# Nanobody variants against a bacterial DUF493 protein

An asparagine at the start of a helix marks this site on the target, a bacterial DUF493 domain-containing protein. Beyond it, the helix presents hydrophobic side chains and a glutamate, with a strand running alongside. The binder is a 117-residue nanobody (VHH). All structures and binding outcomes here are computed, and none is measured.

Target sequence: MSGKKEEYFEGLRKKLTEEGGFPKVYLYKFIVPSDNKSLALVESLFGDEAQVSIRTSKTGKYISVSAKEVMLSVDNIIKRYEDALNIEGCVAL

Starting binder: QLQLVESGGGLVQAGGSLRLSCTASGSAYNMGWFRQGPGKEREFVASINVSSGRTYYVDSVKGRFTISRDNAKNTLYLQMNSLKSEDTAVYYCAAFEGGSPGGTEHWGKGTRVTVSS

A model of the two together, with the target as the first chain:
Amino acid sequence: MSGKKEEYFEGLRKKLTEEGGFPKVYLYKFIVPSDNKSLALVESLFGDEAQVSIRTSKTGKYISVSAKEVMLSVDNIIKRYEDALNIEGCVAL
Amino acid sequence: QLQLVESGGGLVQAGGSLRLSCTASGSAYNMGWFRQGPGKEREFVASINVSSGRTYYVDSVKGRFTISRDNAKNTLYLQMNSLKSEDTAVYYCAAFEGGSPGGTEHWGKGTRVTVSS
Repeated sequence: MSGKKEEYFEGLRKKLTEEGGFPKVYLYKFIVPSDNKSLALVESLFGDEAQVSIRTSKTGKYISVSAKEVMLSVDNIIKRYEDALNIEGCVAL
Repeated sequence: QLQLVESGGGLVQAGGSLRLSCTASGSAYNMGWFRQGPGKEREFVASINVSSGRTYYVDSVKGRFTISRDNAKNTLYLQMNSLKSEDTAVYYCAAFEGGSPGGTEHWGKGTRVTVSS
């Protein structure tokens, strides 16, 4: 599991570094189980300035959390994804 | 050991209003309402962060439902206005006790809301 995370983040870091353009608005989309714990944990990832919106899946089993936030660096984005993937059942898109 | 007791469900005509209550036996980090309609999975309705007061709603209830909390009474409310038949469901109160991944989630037994045309 950790080896797959490291490969994913290495690829993401390379892509974000090549794109550049910081500080910039970044869009996160996370899918979590439809429960209060999962929503609370994902919401806590973002600063007060983030624009957060919530939609439910067609079946109601999942919550899609979309967040727009100004990010200062590649490292800040990577850290945000690392924290999100530690949340049980959270998937990043 | 956090316990959640819902009340306020019932039968109401479309266009009407209901107020659901949920009394918690202790403090929570985040509280919310979920609902399960006939033949459907349980879905998110609304939530409130207890400390900040920040609220979130599913799109289908925005402008019609209001979540709120009375901190002195440890009571969560859901004011439901302009009710529609598709709002018919069992409504569950939920609470997340801690602000970390190790925290515990609690659910009430639910209260039934039926909206007739």

Numbering is sequential along each chain and follows no antibody scheme. Target residues are labelled as such, and all others belong to the binder. Each design is compared with its parent, the best design so far.

At the start, N30 and E105 hydrogen-bond to target N36, while F96 rests against target K37, A40 and L41. F44 covers target L39, I54, T56 and I63, and Y56 hydrogen-bonds to target E43.

## CDR3 and the target helix

Design 1. Once G99R is made, the predicted interaction with the target is strengthened. The glycine, in the third binding loop (CDR3), only grazes target L41, and the arginine lightly brushes target L41 and S44. Elsewhere, N49 gains a hydrogen bond to target E43, and R54 gains one to the backbone of target G47. Replacing a flexible glycine may settle the binder differently, since the arginine's own contacts explain little. G99R is carried forward.

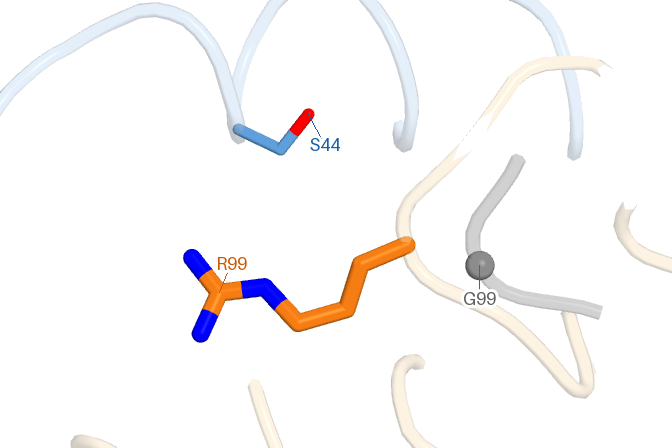
G99R beside target S44, with the old side chain gray, the new one orange and the target blue. Each close-up shows one of several predicted models, with close polar atoms joined by dashes; the text goes by what most predictions agree on, which may be fewer bonds.

Design 2. If the binder takes on A94H and A95S, its engagement with the target is expected to be severely impaired. In the parent, A94 sits against target N36 and A95 just reaches it. The variant cannot be placed reliably on the target. Histidine may be too large for the space beside the asparagine, though the serine's effect is not separated. Neither edit is kept.

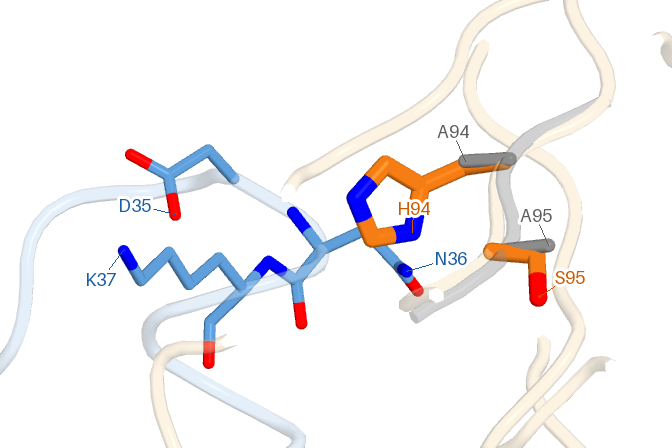
A94H and A95S laid onto the parent's pose, near target D35, N36 and K37.

Design 3. Following N49R and E105L, this binder is predicted to bind much less tightly. The parent's N49 hydrogen-bonds to target E43, and its E105 to the backbone of target N36 and K37. Both polar links are altered at once and no dependable complex emerges, so this design alone cannot apportion the loss. The parent stays.

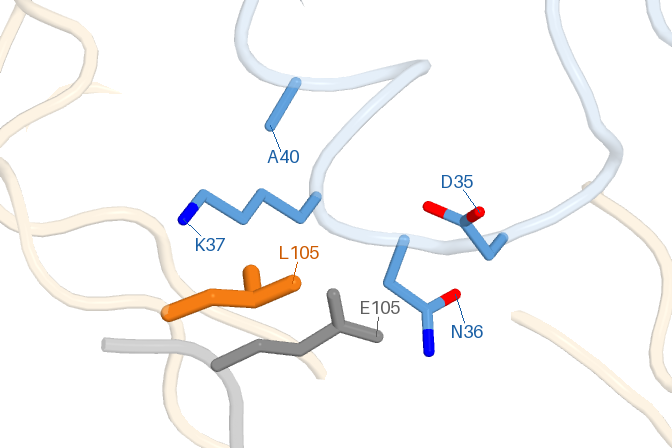
E105L with target D35, N36, K37 and A40.

Design 4. E105L alone, within the binding region, strongly disfavors modelled binding. No bound arrangement is well supported, so this edit suffices for a loss like the previous one. Backbone NH groups at the start of a helix often welcome a carboxylate, which may outweigh the like charge of nearby target D35. Leucine's side chain cannot accept those hydrogen bonds, and E105 is retained.

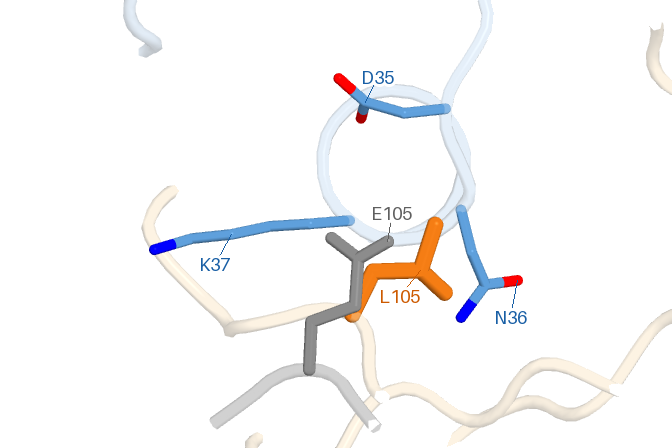
E105L laid onto the parent's pose, beside target D35, N36 and K37.

Design 5. Binding is evaluated for F96W with E105D, which hurts it greatly in the prediction. The binder's placement becomes uncertain. Tryptophan may crowd the patch of target K37, A40 and L41 that F96 covers, while aspartate keeps the charge of E105 but may fall short of the target backbone. Either conservative edit could be responsible, and both are dropped.

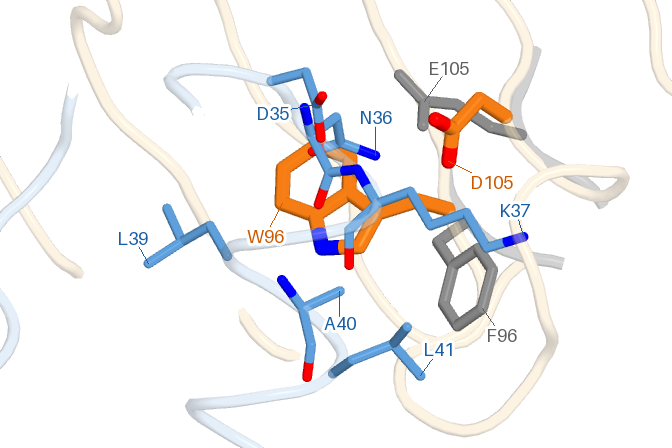
F96W and E105D laid onto the parent's pose, with target N36, K37, A40 and L41.

## CDR2, CDR3 and the two ends of the helix

Design 6. Model output for R54A with P101W: sharply impaired binding. In the parent, R54 of CDR2 forms a salt bridge with target E43 and hydrogen-bonds to the backbone of target G47 and D48. The backbone of P101 bonds to target K37. The variant has no trustworthy pose. Alanine cannot supply the arginine's links, and losing proline may reshape CDR3. The parent is unchanged.

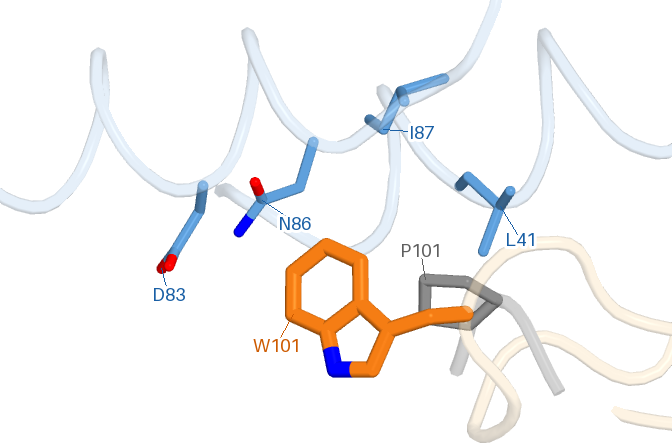
P101W laid onto the parent's pose, near target L41, D83, N86 and I87.

Design 7. Once R54S and E105K are made, the computed interaction is badly undermined, with no reliable complex. Lysine might seem a better neighbor for target D35, but it cannot accept hydrogen bonds as glutamate does. Serine meanwhile removes the charge that pairs with target E43, so the charge reversal is not tested cleanly. Both edits are set aside.

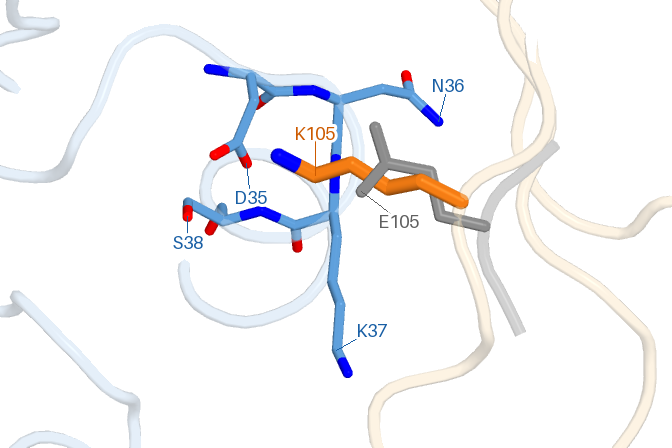
E105K laid onto the parent's pose, beside target D35, N36, K37 and S38.

Design 8. If the binder takes on A94Y and R99N, its predicted engagement is greatly impaired. The parent's R99 only skims the target, whereas A94 lies directly against target N36. The variant's position is unresolved. Crowding at position 94 would fit both this result and design 2, although neither isolates it. A94 and R99 remain.

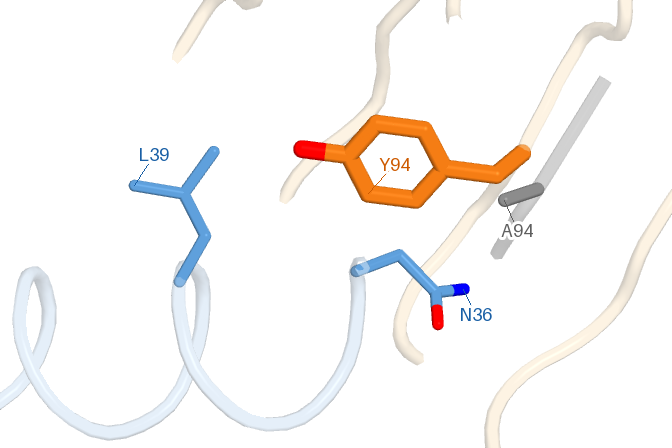
A94Y with target N36 and L39.

Design 9. Following G32S and E105I, the binder is expected to hold the target far less tightly. G32 makes only glancing contact with target N36 in the parent, and the variant yields no credible pose. Isoleucine, like leucine, cannot replace the hydrogen bonds of E105, which could account for the loss. The serine's effect cannot be read from this pair, which is not kept.

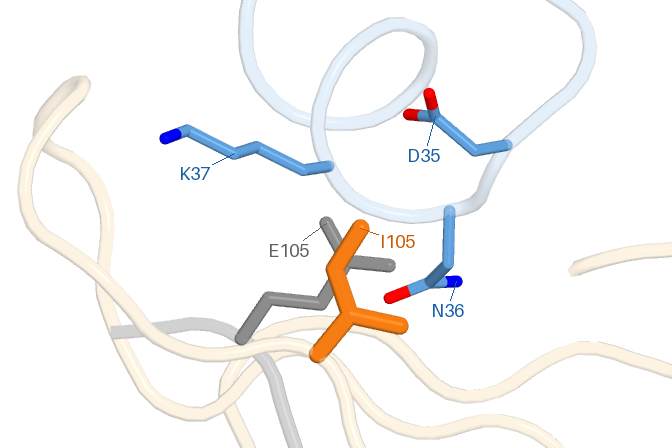
E105I with target D35, N36 and K37.

Design 10. F96I and E105Y within the binding region strongly disfavor predicted binding, leaving the bound geometry undetermined. Isoleucine trades the flat ring on target K37, A40 and L41 for a smaller, branched group. Tyrosine puts a bulky neutral ring where the carboxylate meets the target backbone. Both may contribute, and the parent stands.

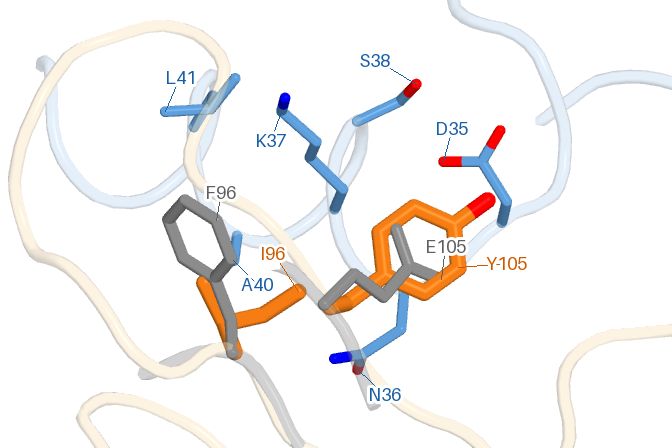
F96I and E105Y laid onto the parent's pose, with target N36, K37, A40 and L41.

Design 11. Binding is computed for S52V with R54G, which hurts it severely. The variant cannot be positioned with confidence. S52 has no consistent target contact in the parent, so the likelier cause is losing the links from R54 to target E43, G47 and D48. Designs 6 and 7 agree, but each also carries a second edit. Neither change is adopted.

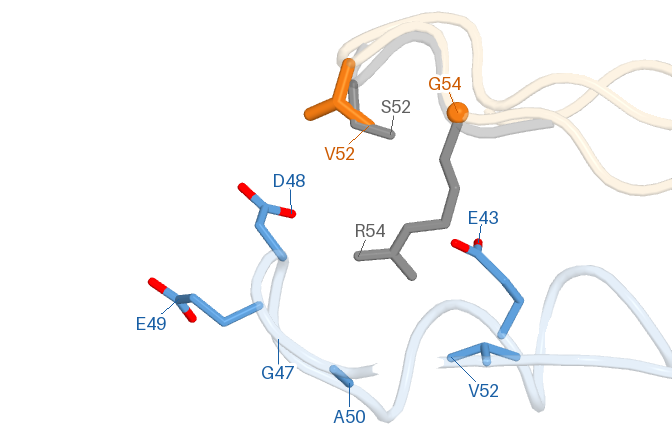
S52V and R54G laid onto the parent's pose, near target E43, G47, D48 and V52.

## The helix face and the adjoining strand

Design 12. Model output for N30F with Y56M: greatly improved binding. In the parent, N30 of CDR1 contacts only target A40. F30 spreads across target N36, L39, A40 and E43, and its backbone hydrogen-bonds to target N36. M56 gives up the tyrosine's hydrogen bond to target E43, keeps its packing partners and adds target L39.

R54 shifts from target D48 toward target E43 and V52, and D59 loses its salt bridge with target R55. Broader hydrophobic coverage of the helix plausibly outweighs the lost polar contacts, though the two edits are not separated here. Both enter the new parent.

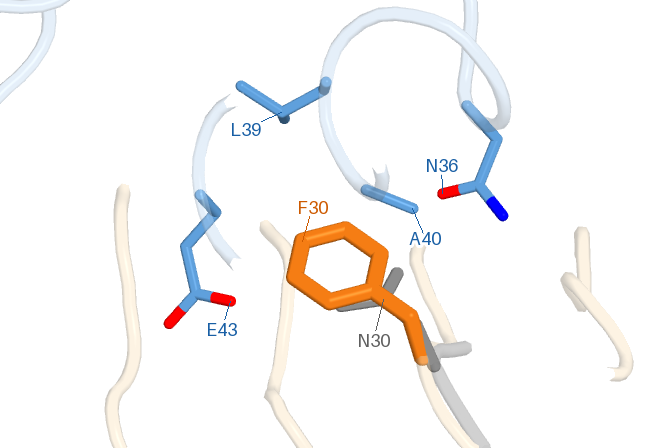
N30F with target N36, L39, A40 and E43.

Design 13. Once S47V and S100W are made, the modelled interaction is heavily undermined. The parent's S47 and S100 lie just within reach of target L39 and L41, respectively. Despite those hydrophobic neighbors, the more hydrophobic variant finds no convincing placement. Such faint contacts do not explain the loss. Both serines stay.

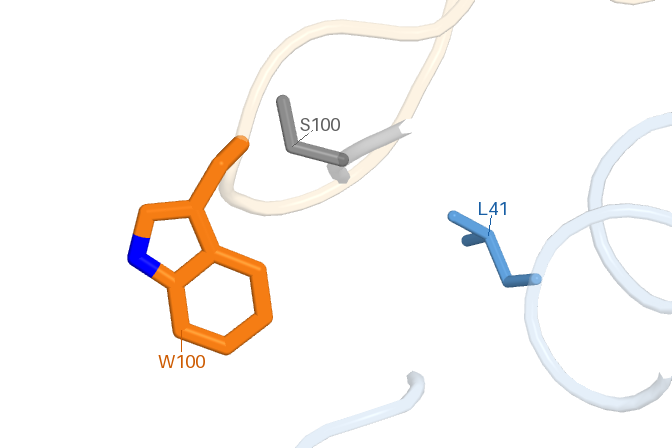
S100W laid onto the parent's pose, beside target L41.

Design 14. If the binder takes on F30R and F96Y, its engagement is predicted to be much weaker. R30 keeps the backbone hydrogen bond to target N36 and gains a salt bridge with target E43, but no longer packs against target N36 or L39. Y96 loses target L41.

Elsewhere, Y29 and D59 gain contacts while R54 and V58 lose some. The added polar links apparently fail to repay the lost packing. The parent is retained.

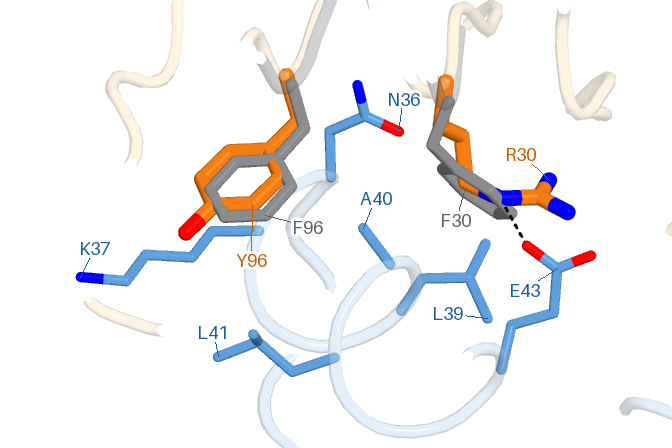
F30R and F96Y with target N36, K37, L39, A40, L41 and E43.

Design 15. Following G32D and N49T, computed binding is far looser, and no reliable structure of the complex results. Aspartate may bury a charge where glycine just meets target N36. The shorter, branched threonine may miss the hydrogen bond that N49 makes to target E43. Neither edit goes forward.

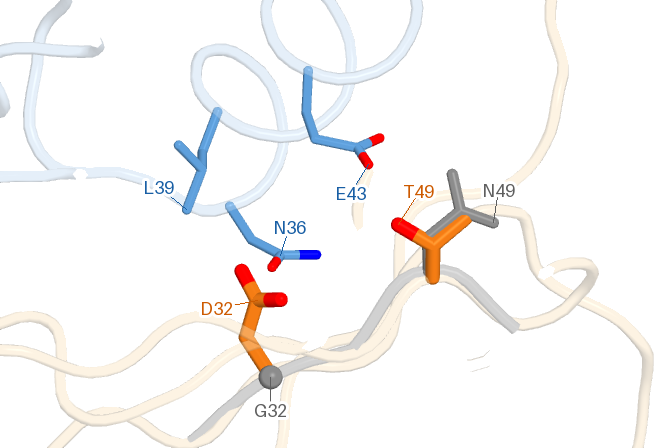
G32D and N49T laid onto the parent's pose, near target N36, L39 and E43.

Design 16. F30P within the binding region strongly disfavors modelled binding, and the binder's orientation becomes uncertain. Proline removes the ring that covers the target helix. It also lacks a backbone NH and restricts the loop, which may disrupt the backbone hydrogen bond to target N36. F30 stays.

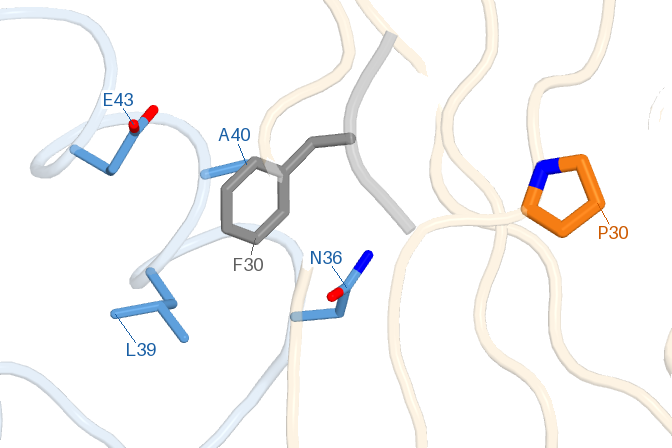
F30P laid onto the parent's pose, with target N36, L39, A40 and E43.

Design 17. Binding is evaluated for G32S with M56Y, which is predicted to help. S32 turns a marginal contact with target N36 into a hydrogen bond. The restored Y56 regains its hydrogen bond to target E43 and gives up target L39. F30 loses its packing against target N36, and R54 loses some contact with target E43.

The added hydrogen bonds may explain the gain, though neither edit is isolated. The result suggests that E105I drives the loss in design 9, and that methionine is not essential at position 56. Both edits are carried forward.

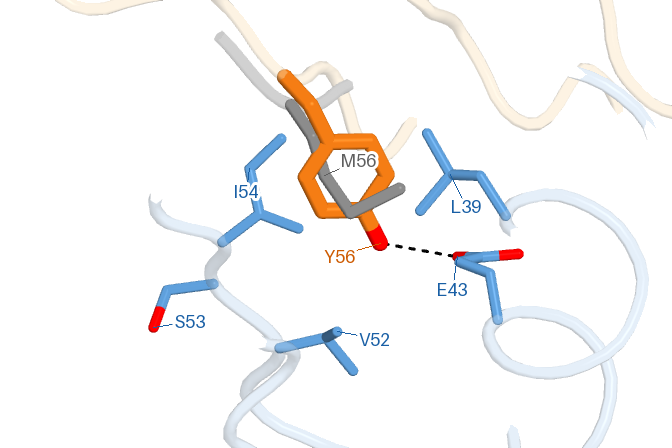
M56Y with target L39, E43, V52, S53 and I54.

Design 18. Model output for F96Y: essentially unaltered binding. Tyrosine covers target K37, A40 and L41 as phenylalanine does, so the hydroxyl seems tolerated without adding anything. This points to F30R as the likelier liability in design 14, although the parents differ. F96 is kept.

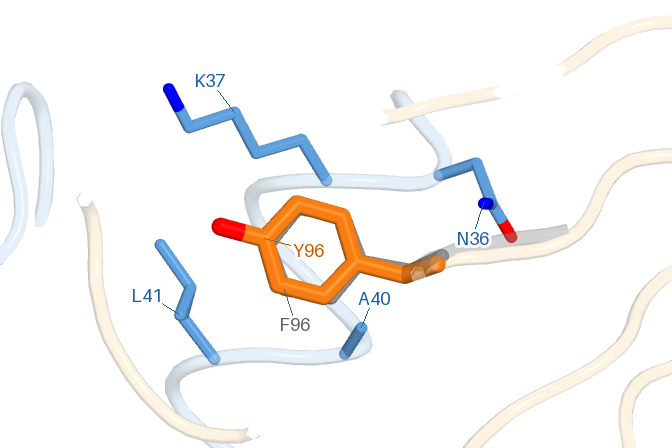
F96Y with target N36, K37, A40 and L41.

## The whole interface

The best of the series is design 17, which differs from the start by N30F, G32S and G99R. Its predicted binding is far better than that of the start, and its interface is modelled with confidence.

Final binder: QLQLVESGGGLVQAGGSLRLSCTASGSAYFMSWFRQGPGKEREFVASINVSSGRTYYVDSVKGRFTISRDNAKNTLYLQMNSLKSEDTAVYYCAAFEGRSPGGTEHWGKGTRVTVSS

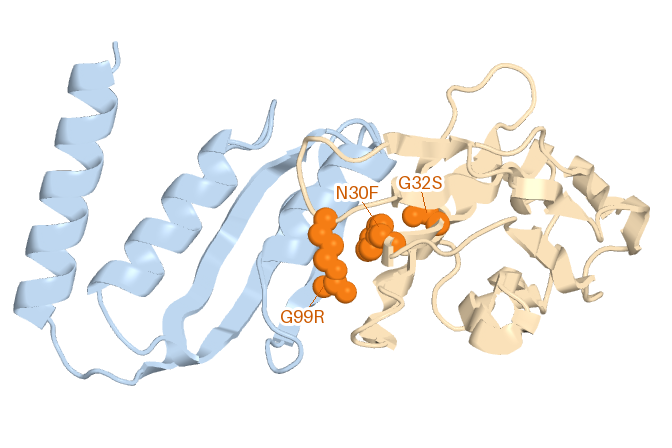
The final complex, with the target pale blue, the binder pale orange and the side chains that differ from the start as orange spheres.

The predictions favor aromatic coverage of the target's helix and strand. F30 lies over target L39, A40 and E43, and phenylalanine or tyrosine at 96 lies over target K37, A40 and L41. F44, which is never varied, covers target L39, I54 and I63.

Around those rings, they favor precisely placed polar groups. Target N36 is met by a small hydrogen-bonding serine at 32 and a compact alanine at 94. Target E43 is met by N49, R54 and Y56, and E105 reaches the backbone at the start of the helix despite the acid nearby. Arginine is preferred to glycine at 99, though it makes little direct contact.

The predictions most clearly disfavor proline at 30 and leucine at 105. On the weaker evidence of paired edits, they also argue against other replacements of E105, removing R54, adding bulk at 94, and placing arginine at 30 or aspartate at 32.